Antibody Fv substitutions against an acyl carrier protein

The target is acyl carrier protein from a Gammaproteobacteria bacterium: MSQQIEDYIVTHIAERRGIAEGEVDRQADMFENGYIDSLAVFNMILLLEERFGVRLTEQTLVDPSIYTVHGLAATIGRQIAGT

Starting Fv, with VH and VL each numbered sequentially: VH: QVQLVQSGAEVKKPGSSVKVSCKASGGFSSRDIISWVRQAPGQGLEWMGWILLRWSLKNYAQKFQGRVIITADESSNTAYMELNSLKSEDTAVYYCAKNLYYYYDDDYYDITPALGIWGQGTMVTVSS VL: DIVLTQTPLSLPVSLGDQASISCRSSQSHPKGNGSSNLHWYLQKPGQSPKLLIYKVSNRASGVPDRFSGSGSGTDFTLKISRVEAEDLGVYFCSQEGKFPTITFGAGTKLELK

Structure prediction before any mutation:
């Protein structure tokens, strides 16, 4: 489940950046590595909420782990499992 | 076309609180980010915080952490900034401002923190 | 914390001059599009700030093409090719960091000689 979500996020980043999917470091900070602009992570989260049928909370969104592909995917996966 | 209309000027005593309103004439989208920025007389711009409406997600500048509360009421299309424990150095014009959306095509966009639409400002004077 | 240093703080001009305003950031994003998160605002006397340029070089809607932005790394420039009276006021750069906190430069006052 989390791997499927990671793959979705990686495809999105690769398309927008014009890079190969293998070039995306899933553990690296997405903002510091230029994968997303500033608030673009929240637009991606909106896409994930629609795609996977979840609604995140403020408490979840303030967790710094959402700034990596791996961490964001794990967060979404926990929401799916907890519903 | 969206206009942000703020509440009127206020005169406050030290130690009190102020709550400034910011109403969107065309309404807010749930994806909007509303920032609050202040400007002391003759000074530059100072960001205070923002609220992302969808999740009521807030981020405050460290300087204002614990004194500022940013909220929104979607039913009235109004955002609020409350600043507590006022001091004379809080005398400033307070602005609300809304982000831009950067569109790649008809249905795909990013949120940018560039402040594209600004309210008219609200003068808050703190004097003993 | 990002610190933005604007130079000059005051820029006297004659109408029709070219003007150039610098913004230097304490932080760089070498893996991203330089600093795609750097923006420029104009505040005319007695008015709210207005966005001129977003993401380094993109003109906001309604901004004349005499305004241009450029730069990368830590160094950014706003240019006005031919200053008009309506361009007078204070110019601010801004940049945001991760989970964005927003920083403004101190401002550059564009004024008549």
């Amino acid at each position: 489940m989390s791997q499927q979500i990671e793959d979705y996020i990686v495809t999105h980043i690769a398309e927008r950046r014009g890079i190969a999917e293998g070039e995306v470091d899933r553990q690296a900070d997405m903002f510091e590595n230029g994968y997303i602009d500033s608030l673009a992570v929240f637009n991606m989260i909106l896409l994930l909420e629609e795609r996977f049928g979840v609604r995140l909370t403020e408490q979840t969104l303030v967790d710094p782990s959402i700034y990596t592909v791996h961490g964001l995917a794990a967060t979404i996966g926990r929401q799916i499992a907890g519903t | 076309q969206v206009q942000l209309v703020q509440s009127g000027a206020e005169v406050k005593k030290p130690g009190s609180s102020v709550k400034v309103s910011c109403k969107a004439s065309g309404g807010f989208s749930s994806r909007d980010i509303i920032s609050w920025v202040r400007q002391a007389p003759g000074q530059g711009l100072e960001w205070m915080g923002w609220i992302l409406l969808r999740w009521s997600l807030k981020n405050y500048a460290q300087k204002f952490q614990g004194r500022v509360i940013i909220t929104a009421d979607e039913s009235s299309n109004t955002a609020y900034m409350e600043l507590n424990s006022l001091k004379s150095e809080d005398t400033a014009v307070y602005y609300c401002a809304k982000n831009l959306y950067y569109y790649y095509d008809d249905d795909y966009y990013d949120i940018t923190p560039a402040l594209g639409i600004w309210g008219q400002g609200t003068m808050v004077t703190v004097s003993s | 914390d990002i610190v933005l240093t604007q130079t000059p703080l005051s820029l006297p001009v004659s109408l029709g001059d070219q003007a150039s305003i610098s913004c230097r950031s304490s932080q760089s994003h070498p893996k991203g599009n330089g600093s795609s998160n750097l923006h420029w605002y104009l505040q005319k006397p007695g008015q709210s700030p207005k966005l001129l340029i977003y993401k380094v070089s993109n003109r906001a809607s309604g901004v004349p093409d005499r305004f241009s932005g450029s730069g990368s790394g830590t160094d950014f420039t706003l240019k006005i090719s031919r200053v008009e009276a309506e361009d007078l006021g204070v110019y601010f750069c801004s940049q945001e960091g991760k989970f964005p906190t927003i920083t403004f430069g101190a401002g550059t006052k564009l004024e008549l000689k």

All structures and binding effects described here are computed predictions, with no laboratory measurement behind them.

1. This mutant combines VH Arg54Asp and VH Pro113Tyr. In the starting design, the initial baseline, VH Arg54 forms a salt bridge with target Glu49 and contacts target Leu46 and Arg55, while VH Pro113 grazes target Ser38 and Leu39. How well does the mutant bind? Result: Probably less well, so the baseline stays. VH Tyr113 rests against target Leu39, and VH Asp54 pairs with target Arg55 but sits near the negative Glu49. Trading attraction for repulsion there may explain the loss, although neither substitution is tested alone.

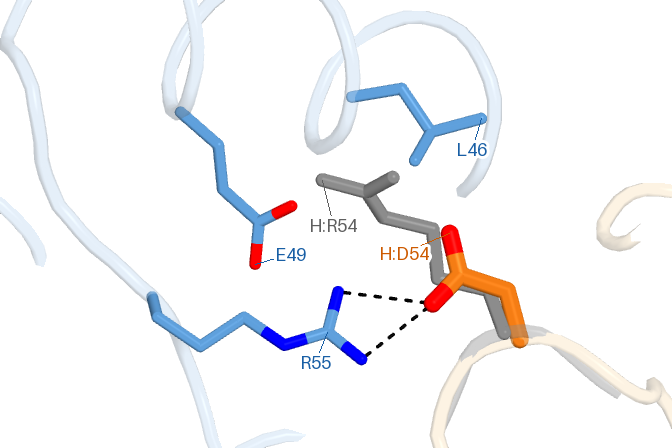
VH Arg54Asp beside target Leu46, Glu49 and Arg55, with the old side chain gray, the new one orange and target residues blue. Throughout, dashed lines are the polar contacts of just the one model drawn; only those that persist from model to model count as bonds in the text.

2. VH Leu57Tyr replaces a leucine lying against target Phe42 and Leu61. Is there any binding penalty? Result: None is predicted, and no bonus either, so the leucine stays. The tyrosine keeps both partners and reaches target Val62, but VH Ile111 loses target Leu39 and VL Phe99 loses target Phe42. These hydrophobic gains and losses may cancel.

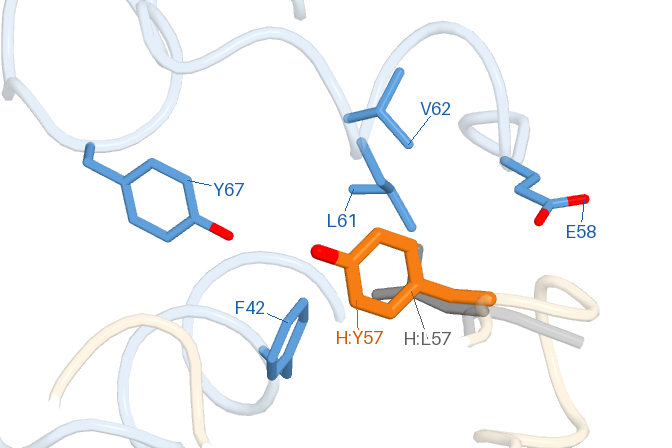
VH Leu57Tyr with target Phe42, Leu61 and Val62.

3. VH Tyr104Lys replaces a ring that leans on target Arg16. Does binding improve over the baseline? Result: No, predicted binding is on a par, and the baseline stays. The lysine finds no lasting partner, suggesting that the original contact contributes little.

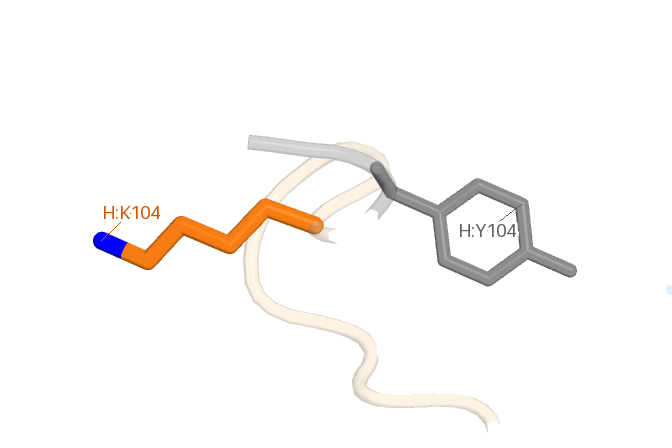
VH Tyr104Lys, with the old binder overlaid on the new pose and no target residue near enough to draw.

4. VH Ile111Leu comes with VH Pro113Leu. The isoleucine sits against target Leu39, and the proline brushes target Ser38 and Leu39. How well does this version bind? Result: Probably about as well as before, and neither substitution is kept. The pose shifts, and VH Leu111 adds contacts with target Asn43 and Leu46, while VH Leu113 only skims target Leu39. Losses elsewhere may offset this, including the contact between VH Trp50 and target Phe42.

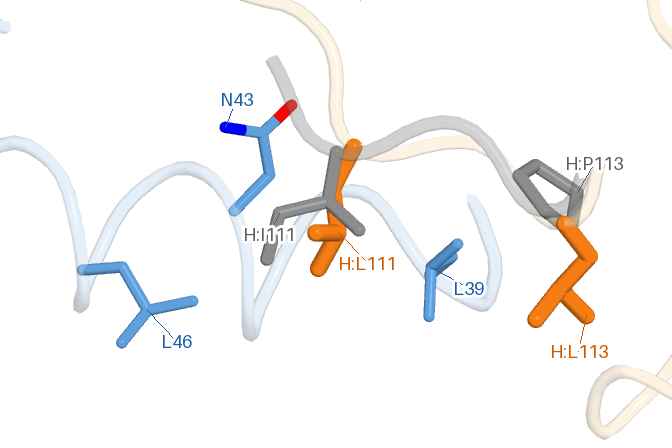
VH Ile111Leu and VH Pro113Leu with target Leu39, Asn43 and Leu46, the old binder overlaid on the new pose.

5. VH Tyr104Ser and VL Phe99Leu remove two rings, the first touching target Arg16 and the second target Phe42, Val62 and Tyr67. Do they cost any binding? Result: The prediction shows neither cost nor benefit, and the baseline stays. VH Ser104 and VL Leu99 make only glancing contact with target Arg16 and Phe42, respectively. The contacts do not explain why the lost packing is tolerated.

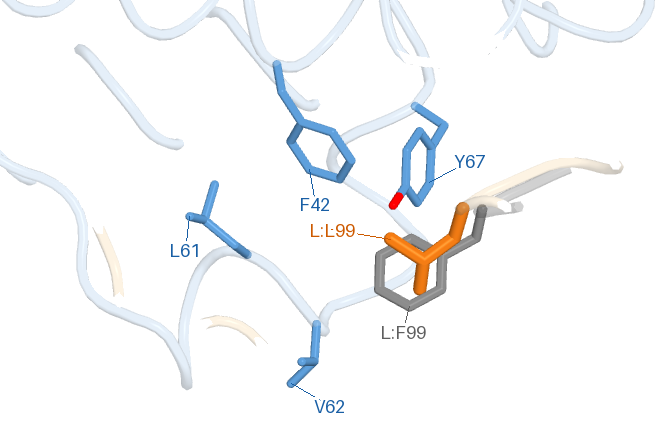
VL Phe99Leu with target Phe42, Leu61, Val62 and Tyr67.

6. VH Ser56Asn is paired with VH Tyr108Phe. The serine just reaches target Glu58, and the tyrosine lies against target His12, Arg16 and Leu47. Is binding better than the baseline's? Result: No, it is predicted to be similar, and neither is kept. VH Asn56 remains peripheral, and VH Phe108 retains only target Leu47, so the ring's other contacts appear dispensable here.

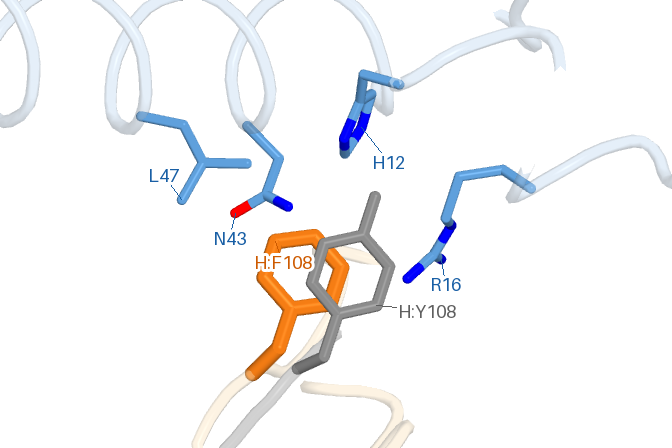
VH Tyr108Phe with target His12, Arg16, Asn43 and Leu47.

7. This mutant carries VH Trp55Tyr and VL Gly97Tyr. The tryptophan covers target Phe42, Ile45, Leu46 and Leu61 and hydrogen-bonds to target Glu49; the glycine grazes target Phe31. How does it bind? Result: Probably about as well as the baseline, which stays. VH Tyr55 keeps the hydrogen bond and contacts target Leu56 and Leu61, so another polar aromatic seems able to serve. VL Tyr97 has no consistent partner.

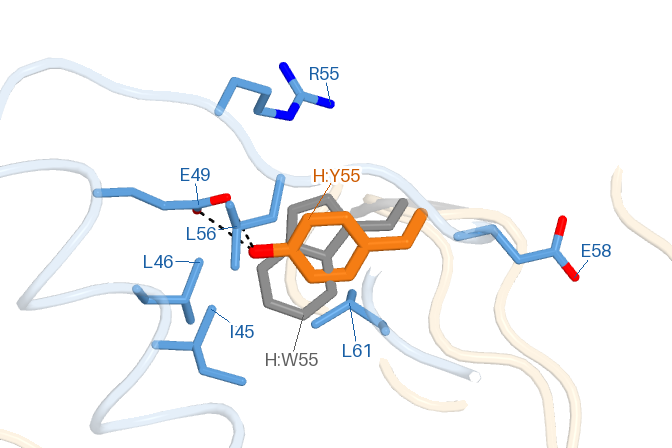
VH Trp55Tyr with target Ile45, Leu46, Glu49, Leu56 and Leu61.

8. VH Arg54Gly removes the side chain that pairs with target Glu49 and lies along target Leu46 and Arg55. Is there a penalty? Result: Yes, a predicted penalty, so the arginine stays. Glycine preserves a backbone hydrogen bond to target Arg55 but loses the salt bridge and packing. As the only substitution, it points to the value of the arginine side chain.

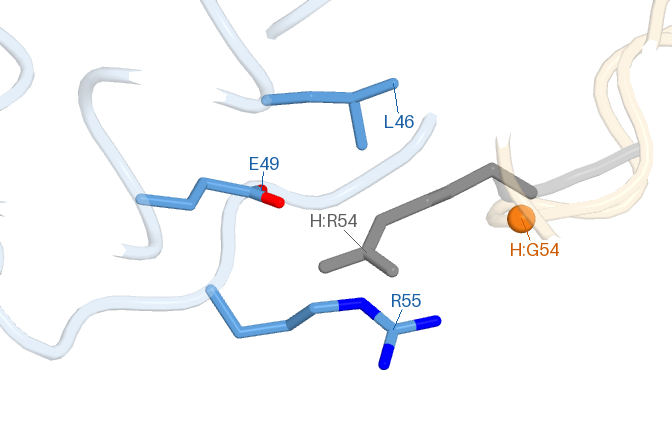
VH Arg54Gly with target Leu46, Glu49 and Arg55.

9. VH Arg54Leu comes with VH Tyr109Asn. The arginine engages target Leu46, Glu49 and Arg55, and the tyrosine makes a backbone hydrogen bond to target Asn43. Does binding improve? Result: No, modelled binding declines, and both are dropped. VH Leu54 holds only target Leu46, and VH Asn109 scarcely meets target Asn43. Either could contribute, but all three mutants lacking VH Arg54 lose the bridge to target Glu49, a likely common cause.

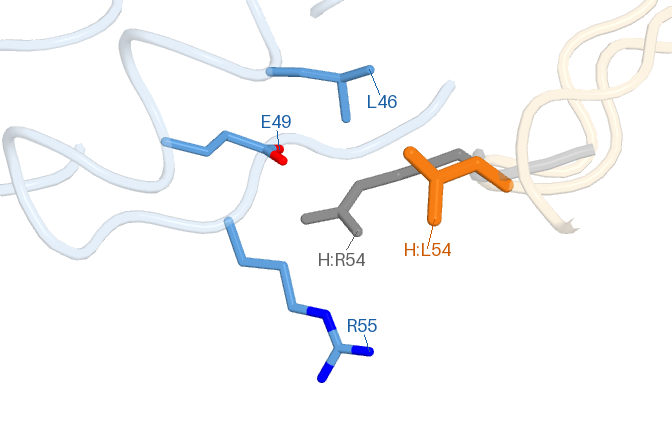
VH Arg54Leu with target Leu46, Glu49 and Arg55.

10. VH Asp110Glu is combined with VL His29Arg. The aspartate sits near the like charge of target Asp37, and the histidine has no stable target contact. How well does this mutant bind? Result: Probably better than before, and it becomes the baseline. VH Glu110 forms a salt bridge with target Arg16 and rests on target Asn43, which gains a backbone hydrogen bond with VH Ile111. VL Arg29 has no steady partner in this model. The longer acid plausibly exchanges repulsion for attraction, though its effect is not isolated.

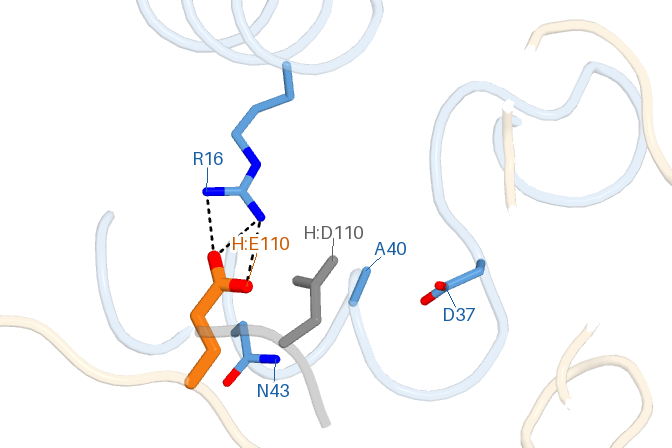
VH Asp110Glu with target Arg16, Asp37, Ala40 and Asn43.

11. VH Ile111Thr accompanies VL Glu96Lys. The isoleucine now lies against target Leu39 and Asn43, and the glutamate lightly touches target Ser38. Is there a binding cost? Result: Yes, a large predicted one, and neither is kept. VH Thr111 hydrogen-bonds to target Asn43 but gives up the packing, while VL Lys96 pairs with target Asp37 and contacts target Leu39. VH Trp55 also loses its hold on target Glu49. More polar surroundings for target Leu39 may be unfavorable, but the two substitutions cannot be separated.

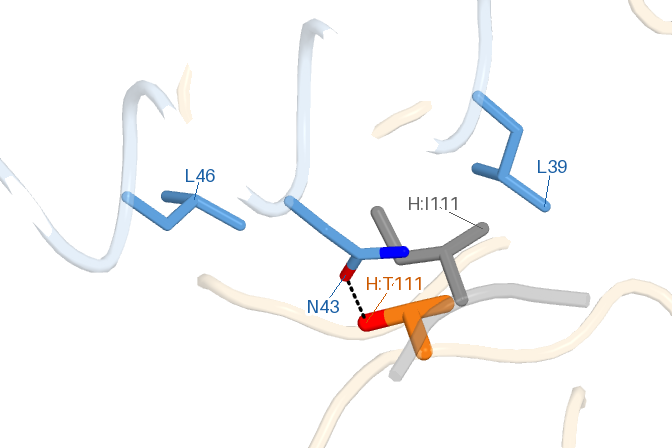
VH Ile111Thr with target Leu39, Asn43 and Leu46.

12. VH Lys58Asp reverses the charge of a residue salt-bridged to target Glu58. Does it bind better than the baseline? Result: No, predicted binding declines, so the lysine stays. Two acids now face each other, and repulsion in place of the bridge is the likely reason.

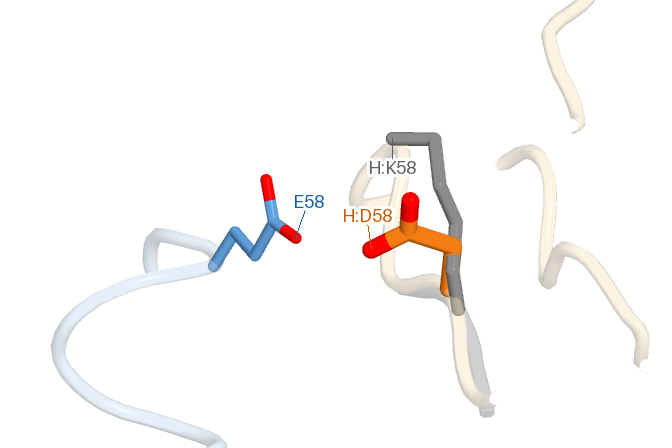
VH Lys58Asp with target Glu58.

13. VL Asn33Asp is paired with VL Phe99Leu. The asparagine brushes target Arg16 and Arg17, and the phenylalanine nestles against target Phe42 and Tyr67. How well does this version bind? Result: Probably less well, and the baseline stays. VL Asp33 only grazes target Arg17 and Gly34, while VL Leu99 keeps target Tyr67 but loses Phe42. That leucine is tolerated in mutant 5, so the new acid or the changed background may matter.

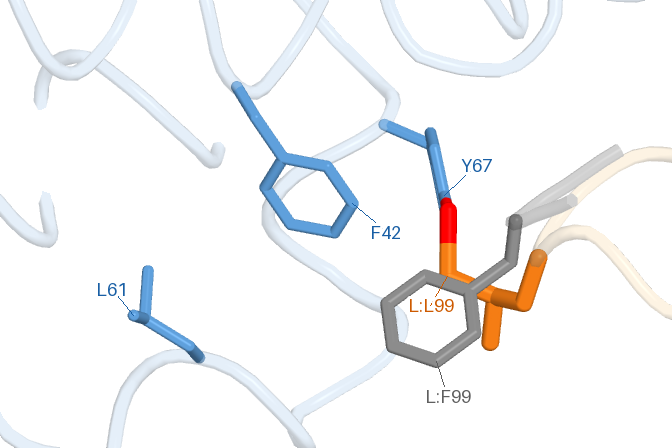
VL Phe99Leu with target Phe42, Leu61 and Tyr67.

14. VL Pro100Tyr replaces a proline set against target Ser38, Leu39 and Phe42. Does it carry a penalty? Result: None; it is a predicted bonus and joins the baseline. The tyrosine packs against target Leu39 alone, so the contacts do not explain the gain. Removing proline frees the backbone and supplies an amide hydrogen, which might help the loop settle.

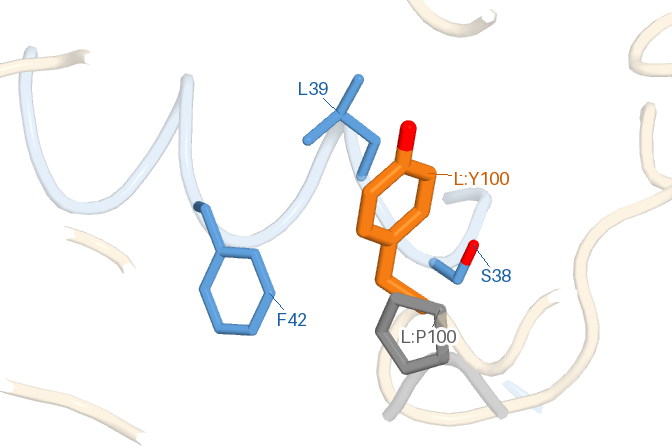
VL Pro100Tyr with target Ser38, Leu39 and Phe42.

15. VL Gly32Ile comes with VL Lys98Tyr. The glycine hardly reaches target Arg17, and the lysine lies along target Phe31. Is binding improved over the baseline? Result: Yes, predicted binding improves, and both are kept. VL Ile32 meets target Ile19 and Tyr35, while VL Tyr98 hydrogen-bonds to target Asp29 and covers target Phe31 and Glu32. VL Phe99 and VL Tyr100 gain backbone hydrogen bonds to target Ser38. Added packing and a better-seated loop probably help, though neither substitution can be credited alone.

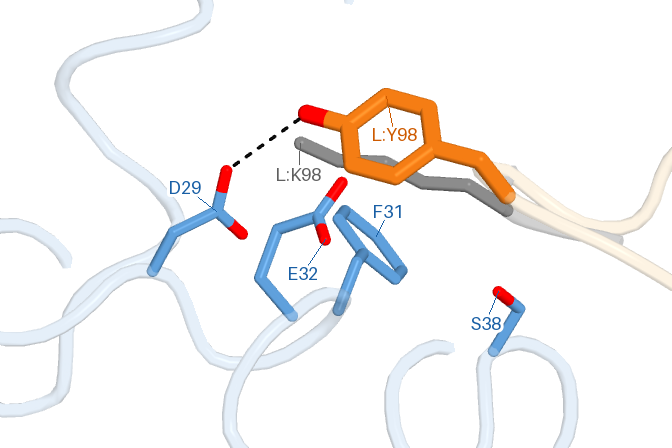
VL Lys98Tyr with target Asp29, Phe31, Glu32 and Ser38.

The best design is mutant 15, which carries VH Asp110Glu with VL His29Arg, Gly32Ile, Lys98Tyr and Pro100Tyr. It is predicted to bind far better than the start, and its interface is modelled with confidence.

Final sequence: VH: QVQLVQSGAEVKKPGSSVKVSCKASGGFSSRDIISWVRQAPGQGLEWMGWILLRWSLKNYAQKFQGRVIITADESSNTAYMELNSLKSEDTAVYYCAKNLYYYYDDDYYEITPALGIWGQGTMVTVSS VL: DIVLTQTPLSLPVSLGDQASISCRSSQSRPKINGSSNLHWYLQKPGQSPKLLIYKVSNRASGVPDRFSGSGSGTDFTLKISRVEAEDLGVYFCSQEGYFYTITFGAGTKLELK

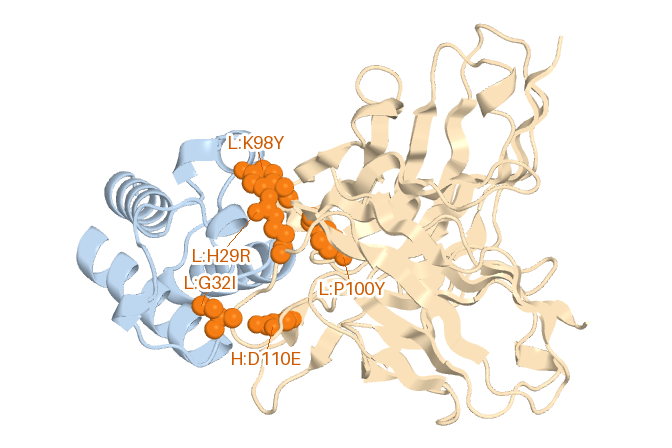
The final complex, with the target pale blue, the binder pale orange and side chains that differ from the start as orange spheres.

The predictions favor a binder that covers target Leu39, Phe42, Leu46 and Leu61 with hydrophobic and aromatic side chains, here VH Trp50, Leu52, Trp55, Leu57 and Ile111 and VL Phe99 and Tyr100. Around that patch they favor complementary charges: VH Arg54 for target Glu49, VH Lys58 for target Glu58 and probably VH Glu110 for target Arg16. VL Arg29 also pairs with target Glu32 in the final model. Hydrophobic VL Ile32 and aromatic VL Tyr98 are favored together, along with backbone hydrogen bonds to target Ser38.

VH position 104 tolerates quite different residues, and VH positions 55 and 57 accept tyrosine without predicted gain. The predictions argue against replacing VH Arg54, placing an acid at VH position 58, pairing VL Asp33 with VL Leu99 and, most strongly, combining threonine at VH position 111 with lysine at VL position 96.